The starting design is a 124-residue nanobody (VHH) with no dependable predicted position on its target, the bacterial large ribosomal subunit protein uL18. Every structure and effect on binding here is a computer model's judgment of the interface, not a measurement.

Target sequence: MNDKKQSRLRRARKARSSMRRKGVSRLCVFRTPRHIYAQIIQPTEAGDRVVASASTLDESLRGQGATGNAQAAERVGTLLAERGKQAGVTQVAFDRSGFKYHGRVKALADAARAGGLEF

Starting binder sequence: DVQLVESGGGLVQPGGSLRLSCAYSGSFDRLLRVDWYRQAPGKERELVAGIEVYNPNYADSTNYADSVKGRFTISRDSAKNTVYLQMNSLKPEDTAVYYCNAFVIINNQLHEYWGQGTQVTVSS

This is the structural model for those sequences.
Amino acid sequence: MNDKKQSRLRRARKARSSMRRKGVSRLCVFRTPRHIYAQIIQPTEAGDRVVASASTLDESLRGQGATGNAQAAERVGTLLAERGKQAGVTQVAFDRSGFKYHGRVKALADAARAGGLEF
Amino acid sequence: DVQLVESGGGLVQPGGSLRLSCAYSGSFDRLLRVDWYRQAPGKERELVAGIEVYNPNYADSTNYADSVKGRFTISRDSAKNTVYLQMNSLKPEDTAVYYCNAFVIINNQLHEYWGQGTQVTVSS
């Protein structure tokens, strides 16, 4: 068990280091039971910079129903793609470390891709 | 560990004003968002106002519940690690316990913290 966890953590650190060295922006997803946040993070020489962000608490998404489901996550993904493109970023690496690609996270990612983010 | 301390509540007459403060402190890598919620007796806790913290190159983004738009203003003083809720033209319907809620990143993970709340009572 510890060996599998340590291997996964080592692989995650290596993948992130490679993406940073290539200057590739990252699509990062953060969630709680009621909310989902997504950010596009661009590496710079001064450190990481958030260039676009979207969440279930954004005013444009407020009042459109429950915030803890796949439909809300889809709306976040669509909005993130729009904001990413407005900031001049369309190519991103999806941060897959510790990430289960289903449910709300999958809905967000699928919507972001449909909205024009390439990953 | 992160701590949120609300202050500035009290008793006020209809049409009056109050300013709530949410002081945040502790160890975290990045502040993402601070919200004000309120809970009236017998009701569920509801979002009142929020401020999304981007980065130093962008202005903070704010949002409000429809019931408070034009009357309440959320703002942040990063030098004091404090978020304010200016509440003007208060109505009896604004009577509630007001809670501060923050989302932060610690070791690349999202954490949510709540304050203990401050009572606002609007009564003639």

Residues are numbered sequentially along each chain, not by an antibody scheme, and all mutations are in the binder.

## Round 1

How is Y58F predicted to change binding?

Result: It erodes predicted binding and is dropped. The mutation removes a hydroxyl from CDR2, but neither version docks reliably, so no contact explains the loss.

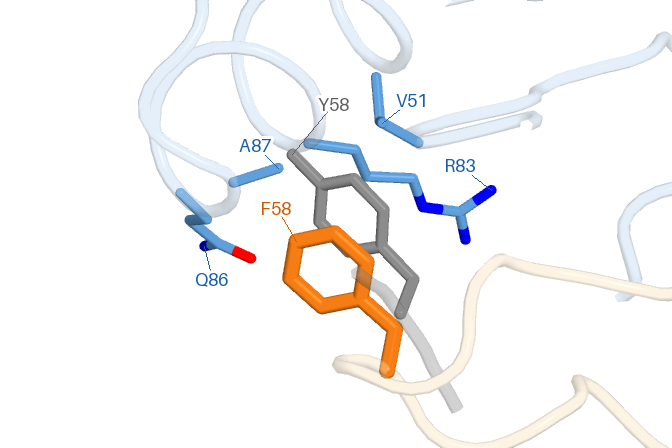
Y58F is shown with the old side chain gray, the new one orange, and target residues Val51, Arg83, Gln86 and Ala87 blue. Dashes in these pictures mark polar contacts in a single prediction; the discussion ignores those that don't recur across predictions.

## Round 2

Would L110A likely compromise the binder's hold on the target?

Result: Yes, the modelled hold weakens, and the starting design remains the current lead. Alanine trims a hydrophobic side chain in CDR3, though without a trustworthy pose the cause stays open.

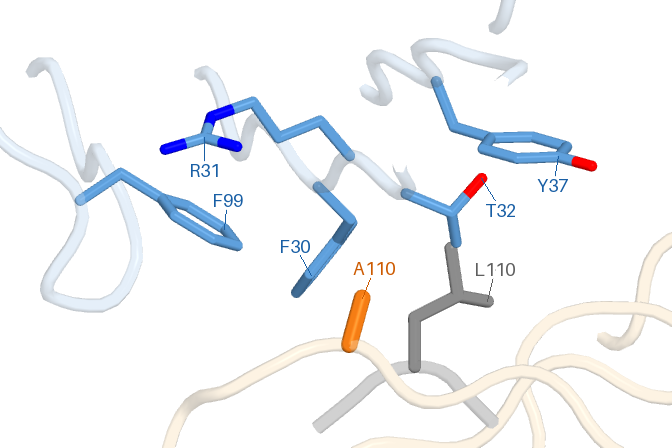
L110A is shown with target Phe30, Thr32 and Tyr37.

## Round 3

Is the binder expected to bind better with P56T?

Result: No, it is expected to bind worse, so proline stays. Threonine may loosen CDR2, but neither design is placed firmly enough to compare contacts.

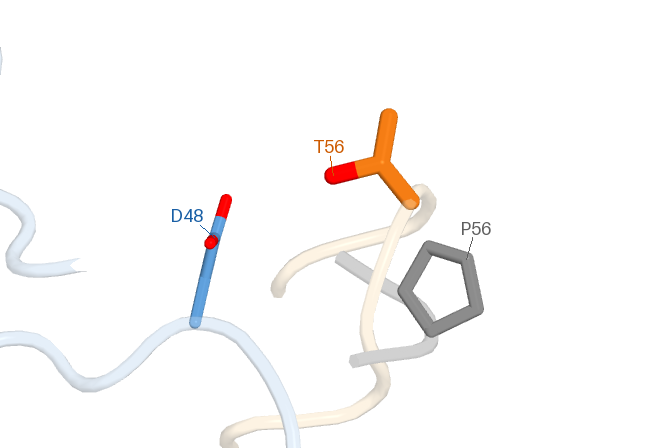
P56T appears with target Asp48.

## Round 4

Does F103P/Q109E reduce how well the binder holds on?

Result: No, the predicted hold becomes firmer, and this variant becomes the current lead. The binder now takes a definite pose involving both new CDR3 residues. Pro103 rests against target Tyr37, on a strand, while Glu109 forms salt bridges with target Lys5 and Arg8. Proline rings suit aromatic faces and glutamate complements positive charges, but the mutations arrive together, so neither earns sole credit.

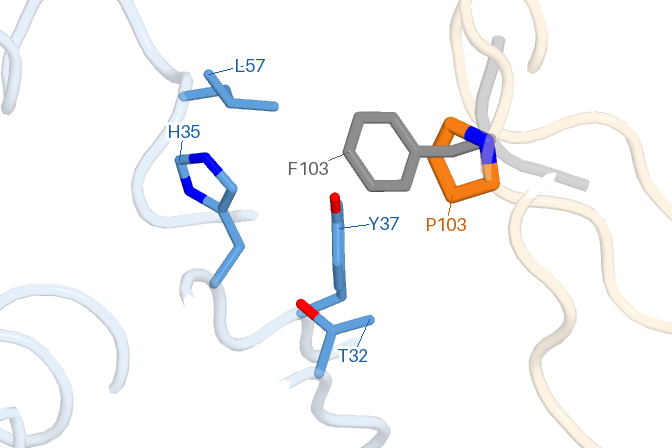
F103P is shown among target Thr32, His35, Tyr37 and Leu57.

## Round 5

Is Y58R an upgrade over the current lead?

Result: No, it is a sideways move in predicted binding and is not kept. In CDR2, Tyr58 lies against target Arg83, on a helix, whereas arginine brings a second positive charge close to it. The contacts do not show why this costs so little.

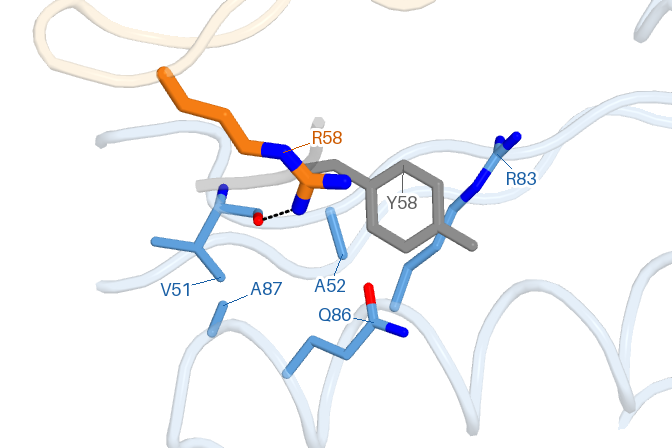
Y58R appears with target Val51, Ala52 and Arg83.

## Round 6

Is the binder worse than the current lead after R33N/E109Y?

Result: Yes, it is predicted to bind far worse, and both mutations are discarded. Arg33 in CDR1 leans on target Leu57, and Glu109 in CDR3 pairs with target Lys5 and Arg8. With both replaced by neutral residues, the pose becomes uncertain. Either change, or both, could be responsible.

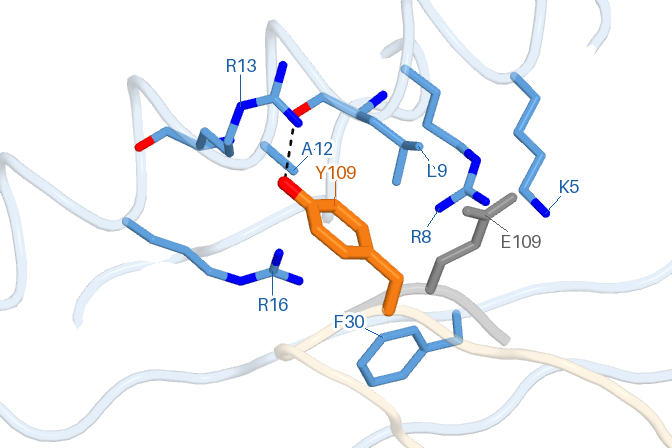
E109Y is shown with target residues including Lys5, Arg8 and Phe30.

## Round 7

Briefly, what does L110W do to binding?

Result: It sharply erodes computed binding, so leucine stays. Leu110 in CDR3 nestles against target Phe30 and Tyr37, while the tryptophan variant has no settled placement. The larger ring is probably too bulky for this aromatic patch.

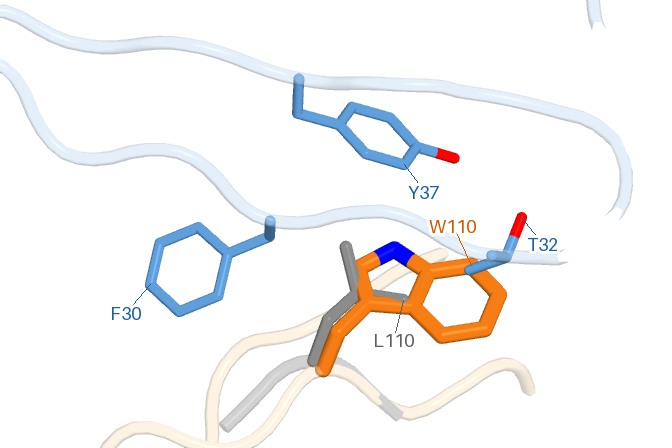
L110W appears with target Phe30, Thr32 and Tyr37.

## Round 8

Would R30M likely compromise the hold?

Result: Yes, the predicted hold suffers badly, and the current lead stands. Arg30 in CDR1 hydrogen-bonds to target Gln39. Methionine is also long but cannot donate that bond, which may be why the variant no longer docks reliably.

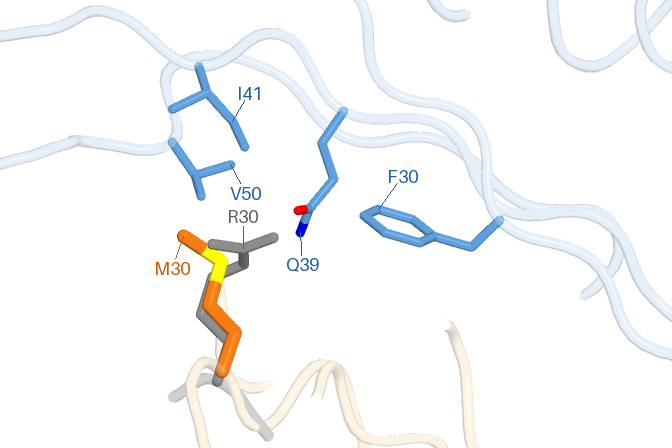
R30M is shown with target Phe30, Gln39, Ile41 and Val50.

## Round 9

Does the binder bind better with E52P?

Result: Yes, predicted binding is better, and E52P joins F103P/Q109E in the current lead. Glu52 in CDR2 hydrogen-bonds to target Ser53 but sits near the likewise negative target Asp58. Pro52 makes no lasting target contact. Meanwhile, binder Asp60 gains packing and a backbone-to-backbone hydrogen bond with target Glu59, although it now approaches target Asp58 itself. Removing one repulsion, or reshaping the loop so that the framework fits closer, may explain the gain.

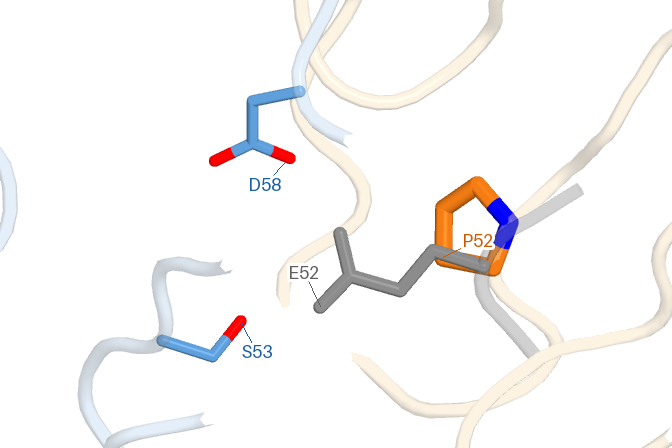
E52P appears with target Ser53 and Asp58.

## Round 10

Does N55Y reduce the binder's grip?

Result: Yes, the modelled grip is reduced, so asparagine stays. Either residue at this CDR2 position only grazes target Val50. Elsewhere, binder Asp60 loses its packing on target Glu59 and its hydrogen bond to the backbone of target Ser60, and binder Glu109 loses its salt bridge to target Lys5. The bulky ring may shift how the whole binder sits.

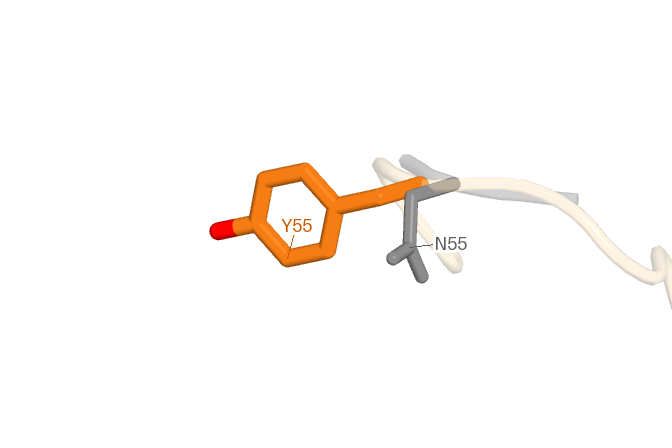
N55Y is shown with no target residue near enough to draw.

## Round 11

Is P103A an upgrade for binding?

Result: No, it is a large predicted downgrade and is dropped. Pro103 in CDR3 sits against target Tyr37, and with alanine the pose is unresolved. This single change suggests that proline matters in its own right, through its ring contact, its rigid backbone or both.

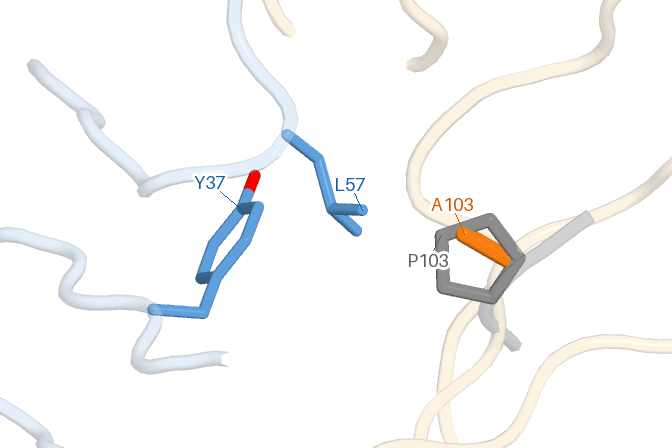
P103A appears with target Tyr37 and Leu57.

## Round 12

Does E112R make a worse binder than the current lead?

Result: Yes, computed binding is far worse, so glutamate stays. Glu112 in CDR3 touches target Thr32 and forms a salt bridge with target Arg34. Reversing the charge plausibly turns attraction into repulsion, and the variant finds no dependable pose.

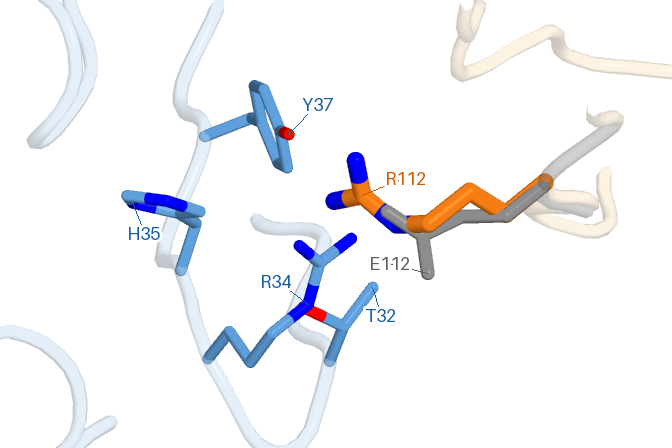
E112R is shown with target Thr32, Arg34, His35 and Tyr37.

## Round 13

In short, how does Y54R change binding?

Result: It greatly erodes predicted binding and is discarded. Tyr54 in CDR2 rests on target Val50, whereas arginine finds no consistent partner. Binder Asp60 also loses its hydrogen bond to the backbone of target Ser60. A long, positive side chain may be unwelcome here, but the contacts alone do not explain so large a drop.

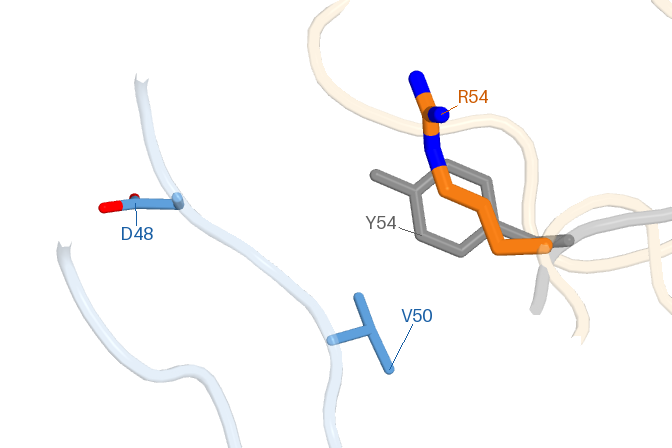
Y54R appears with target Asp48 and Val50.

## Round 14

Would R33L/E112L be likely to compromise the hold?

Result: Yes, the expected hold is much weaker, and neither mutation is kept. In the current lead, Arg33 in CDR1 meets target Leu57, and Glu112 in CDR3 meets target Thr32 and Arg34. The variant cannot be placed reliably. Leucine can pack but cannot form a salt bridge, which may contribute, though the two effects cannot be separated.

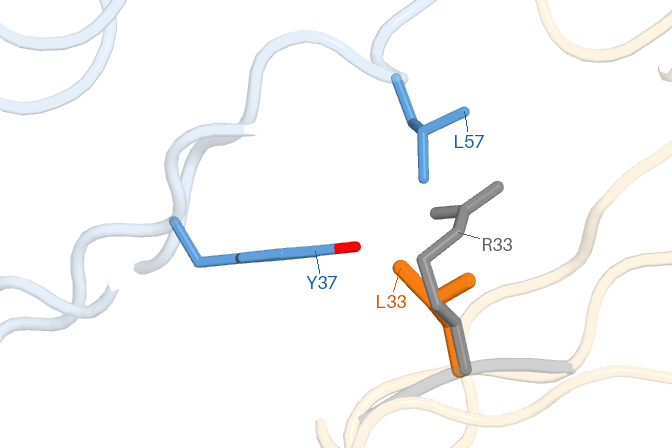
R33L is shown with target Tyr37 and Leu57.

## Round 15

Is binding better with L32N?

Result: No, modelled binding is far worse, so leucine stays. Leu32 in CDR1 presses against target Tyr37, and with asparagine the docking becomes uncertain. A polar amide is probably a poor substitute for a hydrophobic side chain against that ring.

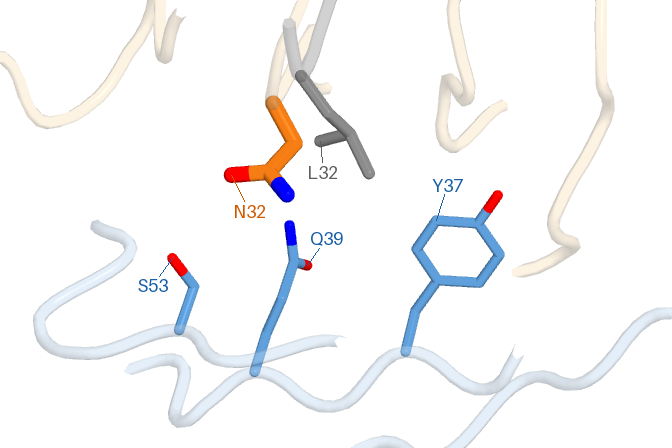
L32N appears with target Tyr37, Gln39 and Ser53.

## Round 16

Does P103A/E109D reduce the binder's hold?

Result: Yes, the predicted hold is greatly reduced, and the current lead stands. These CDR3 mutations replace the proline against target Tyr37 and shorten the acid that reaches target Lys5 and Arg8, leaving no clear pose. Since P103A alone causes a large drop, the round says little about E109D.

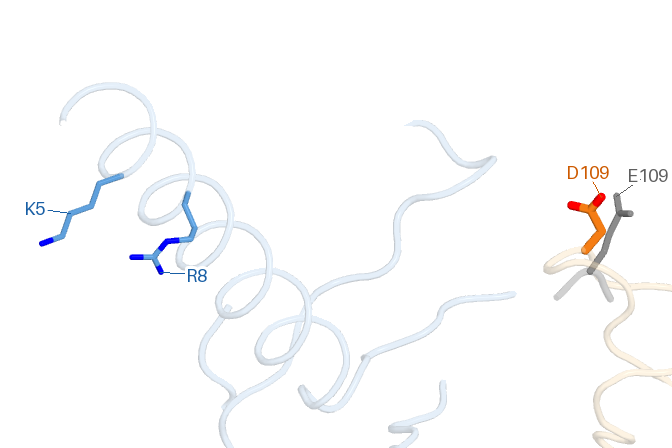
E109D is shown with target Lys5 and Arg8.

## Round 17

Is Y54D an upgrade over the current lead?

Result: Yes, it is an upgrade in predicted binding and is carried forward. Where Tyr54 in CDR2 lies against target Val50, aspartate only brushes it. Binder Tyr58 gains a hydrogen bond to the backbone of target Ser53, while binder Glu109 loses its salt bridge to target Lys5. Aromatic packing at position 54 therefore seems dispensable. Given how arginine fares, a short or negative side chain may help the loop settle along the target strand.

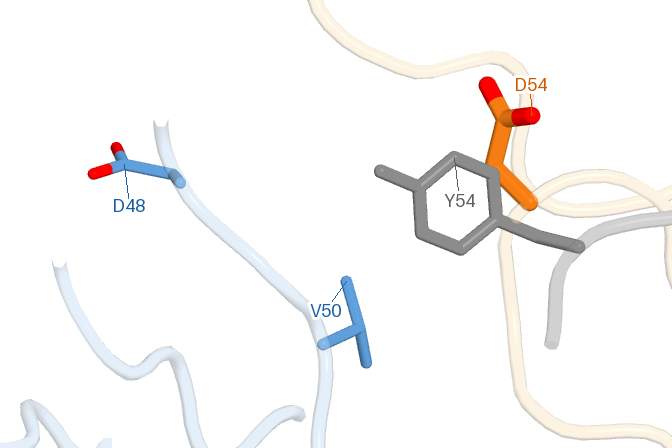
Y54D appears with target Asp48 and Val50.

## The best design

The best design carries E52P/Y54D/F103P/Q109E. It is predicted to bind far better than the start, with moderate confidence in its interface.

Final binder sequence: DVQLVESGGGLVQPGGSLRLSCAYSGSFDRLLRVDWYRQAPGKERELVAGIPVDNPNYADSTNYADSVKGRFTISRDSAKNTVYLQMNSLKPEDTAVYYCNAPVIINNELHEYWGQGTQVTVSS

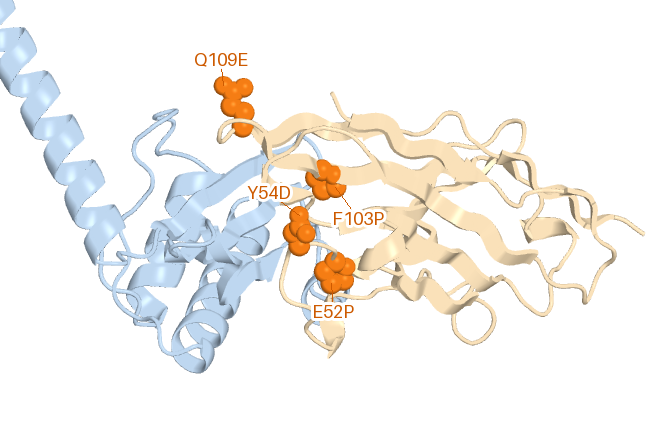
The whole final complex is shown with the target pale blue, the binder pale orange and the mutated side chains as orange spheres.

## What this target wants

The predictions favor compact nonpolar side chains over target Phe30 and Tyr37, supplied by binder Leu32, Pro103, Ile105 and Leu110. Around this patch, they favor a hydrogen-bond donor at binder position 30, facing target Gln39, and glutamate at 112, against target Thr32. Binder Arg33 and Glu109 are never changed alone, and Glu109 is not among the final contacts, so their importance is less certain.

In CDR2, the predictions favor proline at 52, aspartate at 54 and asparagine at 55, which ends up hydrogen-bonded to target Gln39. Binder Pro56 and Tyr58 line the target strand from Val50 to Ser53. The framework adds polar contacts, including salt bridges from binder Asp60 to target Arg83 and from binder Lys69 to target Glu59.

The binder changes to avoid, according to the predictions, are a polar residue at 32, alanine at 103, extra bulk at 55 or 110, loss of the donor at 30, and positive charge at 54 or 112.